Interviewer: The target is acyl-coenzyme A thioesterase THEM4 from Teredinibacter, possibly a single domain of it.

Target sequence: MTQISMQQATHPIAKMKNHHSHKKCFACGKDNAASLGLHFYSNDNGGVTGETKSYPFLQGYPDILHGGIVATMLDSAMTHCLFHHDITALTADLHVRYLLPVPCQQKLNLTAWITRFKPPLYCLRSELHVGEKLMAYADAKFMRKEL

Starting minibinder: SELEELIEELVEYATEFLEMAEEHGEEEDVIDDIWIIIWKLQQAESEEEVERVFERFEKDEHPLIRDFVRALRRRPPNLREVLRELVEAHAARR

Predicted structure:
């Protein structure tokens, strides 16, 4: 079964800079030695894409990426999608669907986009792929932080 | 403080209402409004701000939201039962 993401057709426009609010972020912070080091590119459709690797030190069961790390990656992608739109928000609700276990030492593709919004509420979808295979996805509600 | 206790009480009831609304399959717009109400209550820094949340959503386009906020504002002794009846009555009319 093959699921083709709309993000596969989208061309990245620009590599996104480390956001000032996330310098020490566990997922993307440059000032956090334990950070996953995630970085993202904005694209033409208002979403973001990123690549990373399922390093062995991130495993839960032997040679399988920890499910909590999968969730962190999916949430980070959505957070950066909001950053692309100059929105700083907190995760209010996160639903992750784990379709297939993610083996370690794989190239991972992350995508995220806004599905609907009614400010201060923003709803997003993110996906984690290995190659063209969808491994997990998330649907989330974010609440924009005022000021 | 009295404000913090008020907000905690309101958020507790609103969260229970959210769960009931989800269980009864309420529309996304209704669910979204409940999330927004909870968030705004949590951000309130005065009783005036809490009152403004009530005033805004008493005029919401969704009858269930209007009734919910009016019940929260009134806070009768049997509020949990009132909220359950609101959700059940609204679901029955669909």

Designer: All structures and binding effects here are computed, not measured.

Interviewer: Would I regret ordering a binder with asparagine in place of Asp32 and lysine in place of Ile36?

Designer: Probably; predicted binding gets far worse. Both sit on helix 2, where Asp32 forms a salt bridge with target Arg116, and Ile36 rests against target Lys118, Pro120 and Leu121. The candidate has no reliable pose, but removing an acid and adding a positive charge plausibly suits this basic patch poorly.

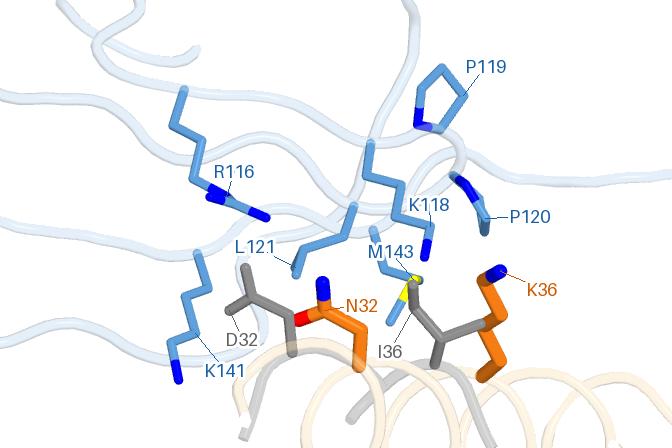
Asn32 and Lys36 near target Arg116, Lys118 and Leu121, with old side chains gray, new ones orange and target residues blue. Here and below, any dashes link polar atoms that lie close in one sampled model; some don't hold up in repeat predictions, and the text doesn't count them.

Interviewer: Is binding worse or better with tryptophan in place of Glu28, phenylalanine in place of Asp32 and tyrosine in place of Asp33?

Designer: Far worse, by prediction. On helix 2, Glu28 and Asp32 pair with target Arg116, and Asp33 with target Lys118. Aromatic rings cannot make those salt bridges, which may be why no convincing complex emerges.

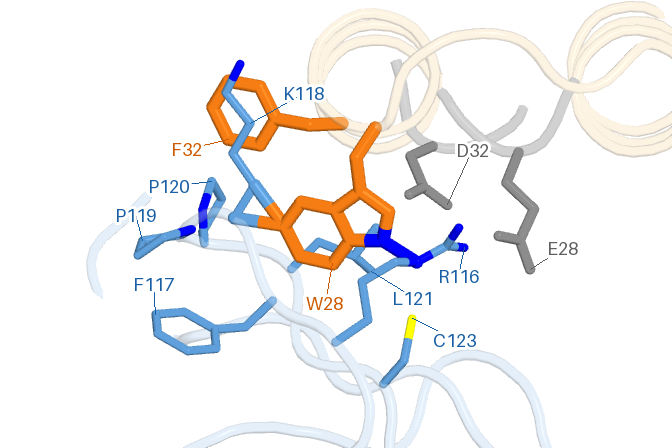
Trp28 and Phe32 near target Arg116, Lys118 and Leu121.

Interviewer: With alanine in place of Thr15, tyrosine in place of Trp35 and tyrosine in place of Lys40, does the binder hold on as well?

Designer: Yes, and the model has it holding better, so this becomes the incumbent, the design to beat. On helix 2, Lys40 has no lasting contact, whereas Tyr40 lies against target Pro120, Met143, Glu146 and Leu147 and hydrogen-bonds to the backbone of Arg144. Tyr35 keeps tryptophan's contacts with target Lys141 and Met143 but gives up Ala92 and Asp93. Position 15, on helix 1, stays off the interface. Tyr40 looks the likeliest contributor, though it isn't tested alone.

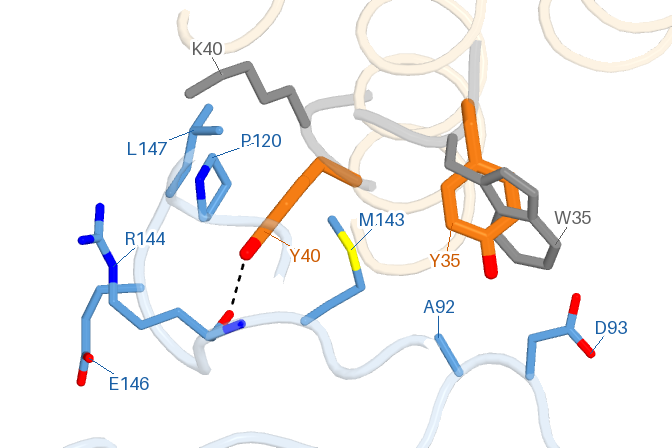
Tyr35 and Tyr40 with target Asp93, Pro120, Met143, Arg144 and Leu147.

Interviewer: I'm worried that aspartate in place of Glu28, threonine in place of Asp29 and phenylalanine in place of Tyr40 might wreck binding. Should I be?

Designer: Yes, binding is predicted to worsen. Along helix 2, the shorter Asp28 loses the salt bridge to target Arg116. Thr29 only grazes target Lys118, which Asp29 holds by a salt bridge and a backbone hydrogen bond. Phe40 keeps the ring's packing but, lacking a hydroxyl, drops the bond to target Arg144. Any of these losses could matter.

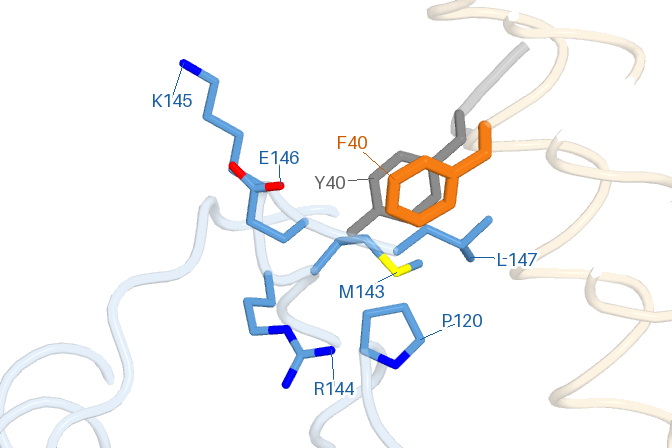
Phe40 beside target Pro120, Met143, Arg144 and Leu147.

Interviewer: Do histidine in place of Tyr35 and tyrosine in place of Phe57 bring a gain in predicted affinity?

Designer: No, they reduce predicted affinity. The smaller His35 touches target Asp93 and Lys141 but leaves Met143. On helix 3, Tyr57 loses phenylalanine's faint contact with target Leu147. The binder shifts, and its Ile36 also leaves Met143, so poorer coverage of that hydrophobic side chain may be the cost.

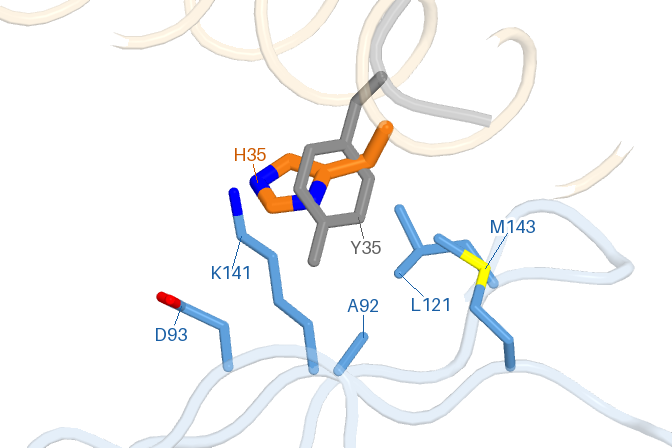
His35 with target Asp93, Lys141 and Met143.

Interviewer: Is weaker binding than the incumbent's expected with glutamine in place of Asp32, glutamate in place of Asp33 and aspartate in place of Phe57?

Designer: Yes, much weaker binding is predicted. Gln32 trades the salt bridge with target Arg116 for a hydrogen bond, and the binder's Glu28 loses that arginine as Asp29 picks it up. Glu33 still pairs with target Lys118. Asp57 has no stable target contact, and a charge replacing a hydrophobic ring might also unsettle the binder's fold.

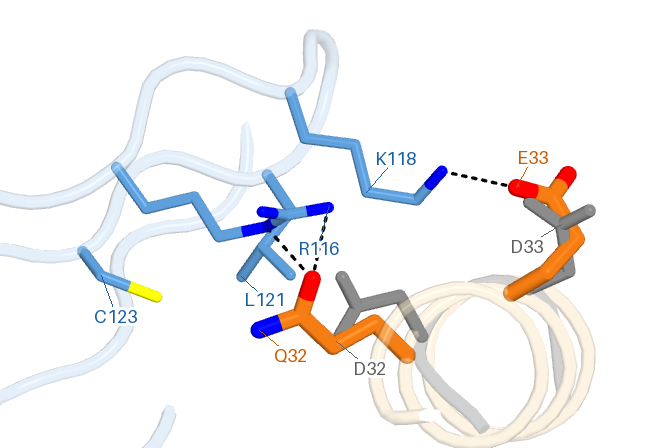
Gln32 and Glu33 near target Arg116, Lys118 and Leu121.

Interviewer: Would I regret ordering glutamate in place of Asp33 with glutamate in place of Arg52?

Designer: Not really; computed binding is about unchanged, and the incumbent stays. Glu33 preserves the salt bridge to target Lys118, while position 52, on helix 3, loses only a glancing touch on target Leu147. The pose moves: binder Asp29 releases Lys118, while Glu28 and Asp32 gain salt bridges to target Lys141. Glu33 seems tolerated, which points to the other replacements in the previous candidate.

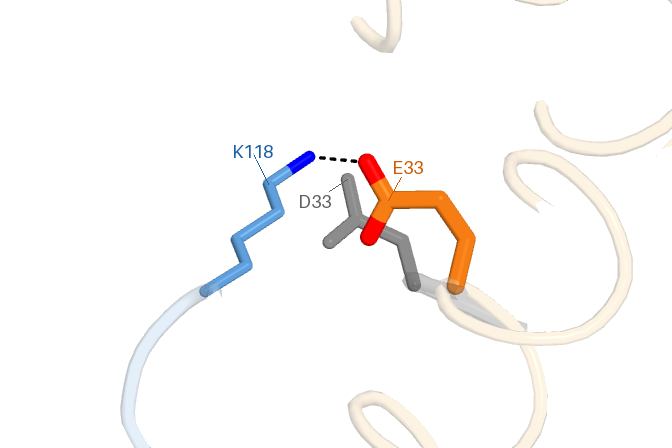
Glu33 beside target Lys118.

Interviewer: Is binding worse or better with phenylalanine in place of Leu3 and glutamine in place of Glu28?

Designer: Better, the prediction says, and both enter the incumbent. Position 3, on helix 1, stays clear of the target. Gln28 still leans on target Arg116, without the salt bridge. Meanwhile, binder Tyr35 gains a hydrogen bond to target Asp93, and Tyr40 one to the backbone of target Glu146. The helix may settle more favorably, but I can't tell which replacement is responsible.

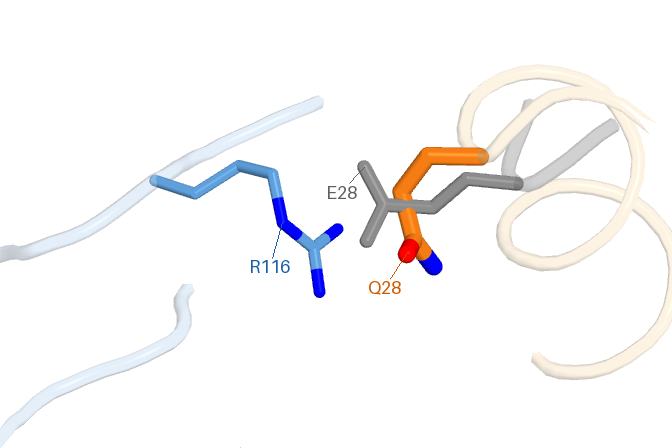
Gln28 beside target Arg116.

Interviewer: Does it hold on as well with tryptophan in place of Tyr35, lysine in place of Tyr40 and glutamate in place of Arg56?

Designer: No, it is expected to hold less well. Trp35 still packs but loses the hydrogen bond to target Asp93. Lys40 merely brushes target Pro120, giving up tyrosine's packing and backbone bonds. On helix 3, Glu56 loses arginine's contact with target Leu147. New contacts with target Lys145 apparently don't compensate.

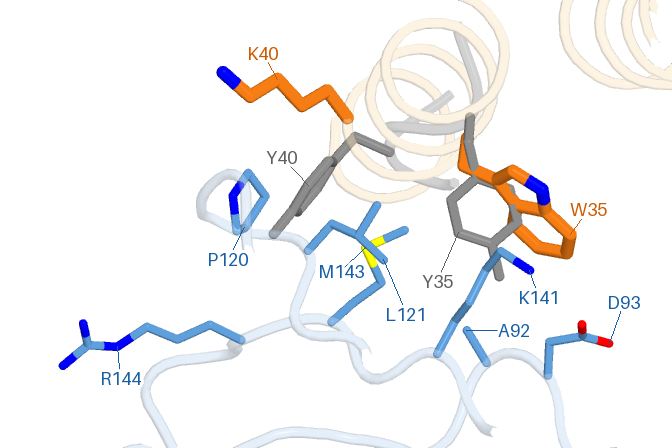
Trp35 and Lys40 with target Asp93, Pro120, Met143 and Arg144.

Interviewer: Should I worry about isoleucine in place of Tyr35, aspartate in place of Trp39 and tryptophan in place of Val53?

Designer: Yes, predicted binding falls sharply. Trp39, on helix 2, covers target Leu90, Ala92 and Met143, a nonpolar surface ill suited to aspartate. Isoleucine lacks Tyr35's ring and hydroxyl, and tryptophan adds bulk on helix 3, where Val53 just reaches target Leu147. With no trustworthy pose, these explanations remain inferences.

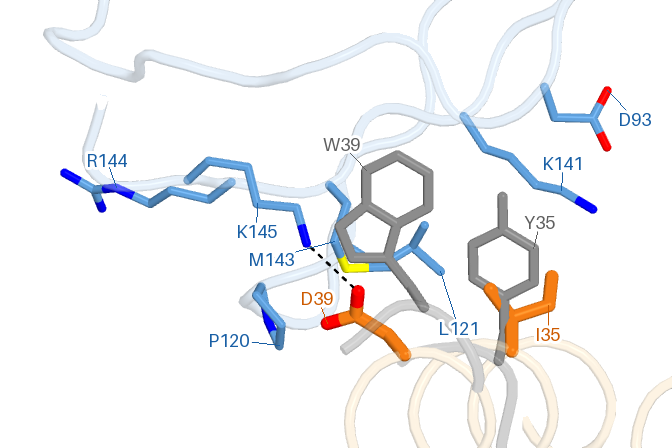
Ile35 and Asp39 near target Asp93, Lys141 and Met143.

Interviewer: Is there a predicted affinity gain from valine in place of Ile37, isoleucine in place of Arg56 and serine in place of His90?

Designer: Yes, modelled affinity improves, and all three join the incumbent. Ile56 keeps arginine's contact with target Leu147, and the binder's Phe57 now packs there too. Nonpolar neighbors plausibly suit that leucine. Positions 37, on helix 2, and 90, on helix 5, have no lasting target contact before or after, though they could contribute indirectly.

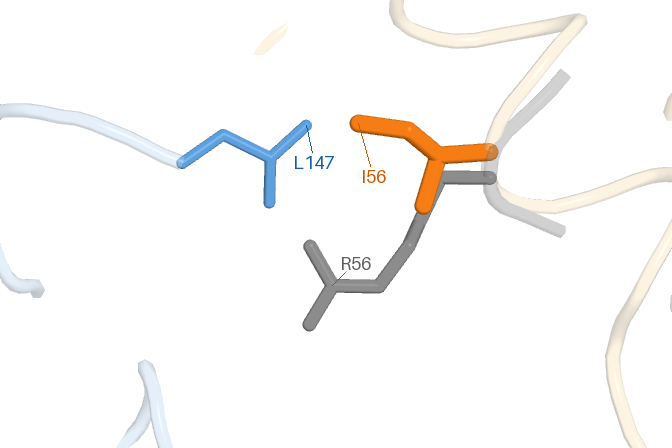
Ile56 beside target Leu147.

Interviewer: Is weaker binding predicted with tyrosine in place of Trp39, asparagine in place of Tyr40 and leucine in place of His62?

Designer: Yes, far weaker binding is expected. The model cannot place this candidate with confidence. Trp39 and Tyr40 both cover target Met143 and its surroundings, so shrinking them together probably removes too much packing. His62, in a loop, only skims target Lys118.

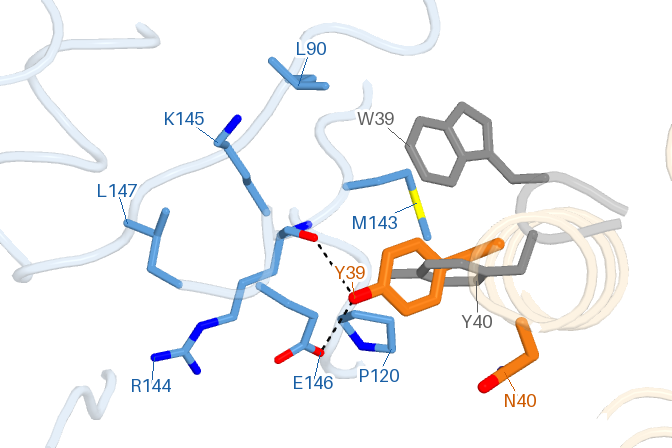
Tyr39 and Asn40 near target Leu90, Pro120, Met143 and Leu147.

Interviewer: Would I regret isoleucine in place of Gln28, threonine in place of Asp29 and asparagine in place of Asp33?

Designer: Probably; computed binding gets worse. Ile28 rests on target Arg116 as glutamine does. Thr29 hardly reaches target Lys118, and Asn33 touches it without a charge. Losing both salt bridges and the backbone hydrogen bond to that lysine is the likely cause.

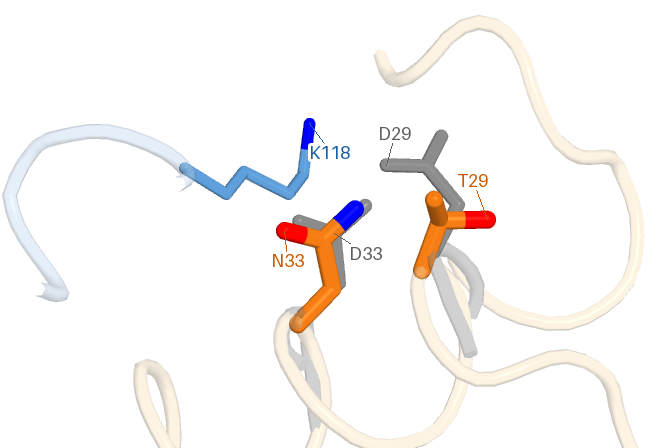
Thr29 and Asn33 beside target Lys118.

Interviewer: Is binding worse or better with glutamate in place of Gln28, alanine in place of Glu49 and asparagine in place of Asp60?

Designer: Worse, as modelled. Glu28 restores the salt bridge to target Arg116, but binder Tyr35, Tyr40 and Phe57 lose contact with target Leu121, Glu146 and Leu147, respectively. Positions 49, on helix 3, and 60, in a loop, stay off the interface. An added salt bridge evidently doesn't guarantee a better design.

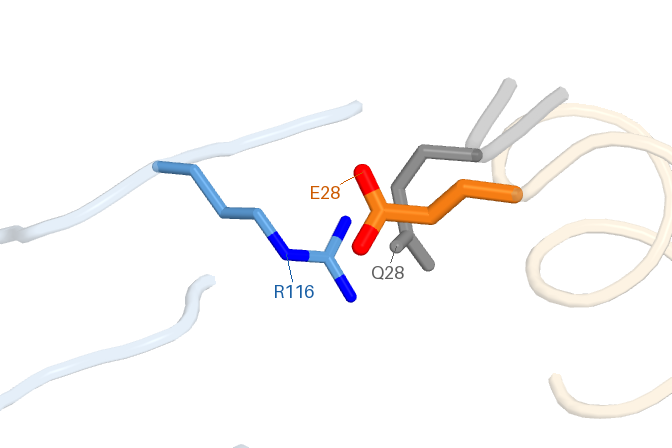
Glu28 beside target Arg116.

Interviewer: Does the binder hold on as well with lysine in place of Asp29, serine in place of Asp33 and phenylalanine in place of Ile36?

Designer: No, its predicted hold is far poorer. Both acids that pair with target Lys118 are gone, and Lys29 may repel it. Phenylalanine could also crowd isoleucine's spot against target Pro120, Leu121 and Met143. The pose is too uncertain to check either idea.

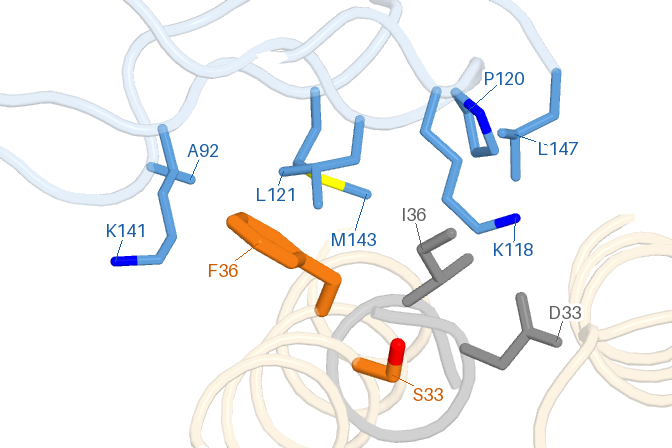
Ser33 and Phe36 near target Lys118, Pro120, Leu121 and Met143.

Interviewer: I'm worried about tryptophan in place of Gln28, tryptophan in place of Tyr35 and glutamate in place of His62. Should I be?

Designer: Yes, binding is predicted to weaken. Trp28 still packs against target Arg116, and Glu62 loses histidine's faint touch on target Lys118. Trp35 gains target Ala92 but loses both packing and the hydrogen bond with Asp93, which may matter more than a larger ring.

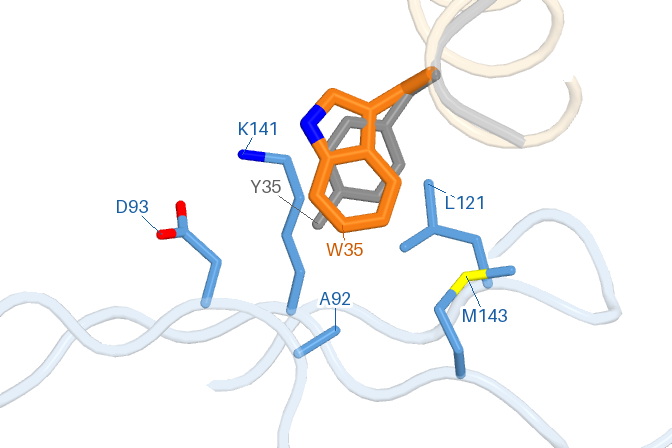
Trp35 with target Ala92, Asp93, Leu121, Lys141 and Met143.

Interviewer: Which design comes out best?

Designer: The incumbent carrying Phe3, Ala15, Gln28, Tyr35, Val37, Tyr40, Ile56 and Ser90. It is predicted to bind far better than the start, with a confidently modelled interface.

Final sequence: SEFEELIEELVEYAAEFLEMAEEHGEEQDVIDDIYIVIWYLQQAESEEEVERVFEIFEKDEHPLIRDFVRALRRRPPNLREVLRELVEASAARR

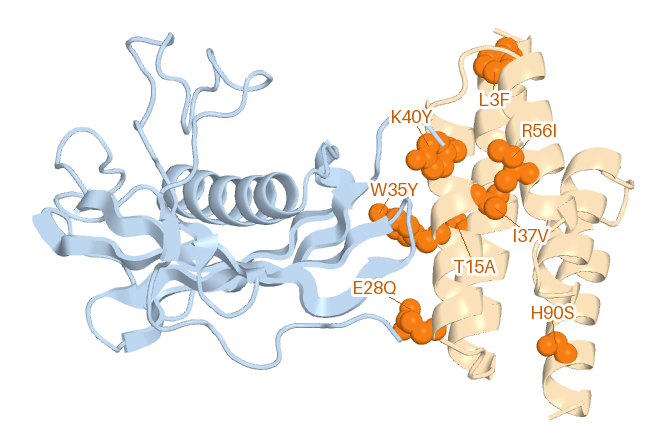
The final complex, with the target pale blue, the binder pale orange and side chains that differ from the start as orange spheres.

Interviewer: What does this target want from a binder?

Designer: The predictions favor a helix with an acidic stretch followed by a hydrophobic one. Binder Asp29 and an acid at 33 pair with target Lys118, and Asp32 with target Arg116, while neutral glutamine serves at 28. Binder Ile36 and Trp39 cover the nonpolar surface around target Met143. Tyrosines at 35 and 40 combine packing with hydrogen bonds, to target Asp93 and the Arg144 backbone respectively. From helix 3, nonpolar Ile56 and Phe57 meet target Leu147.

The predictions disfavor removing the acids at 29, 32 and 33, putting lysine or a bulky ring at 36, and shrinking the aromatics at 35, 39 and 40. Because every candidate combines replacements, these preferences are inferred from patterns across them.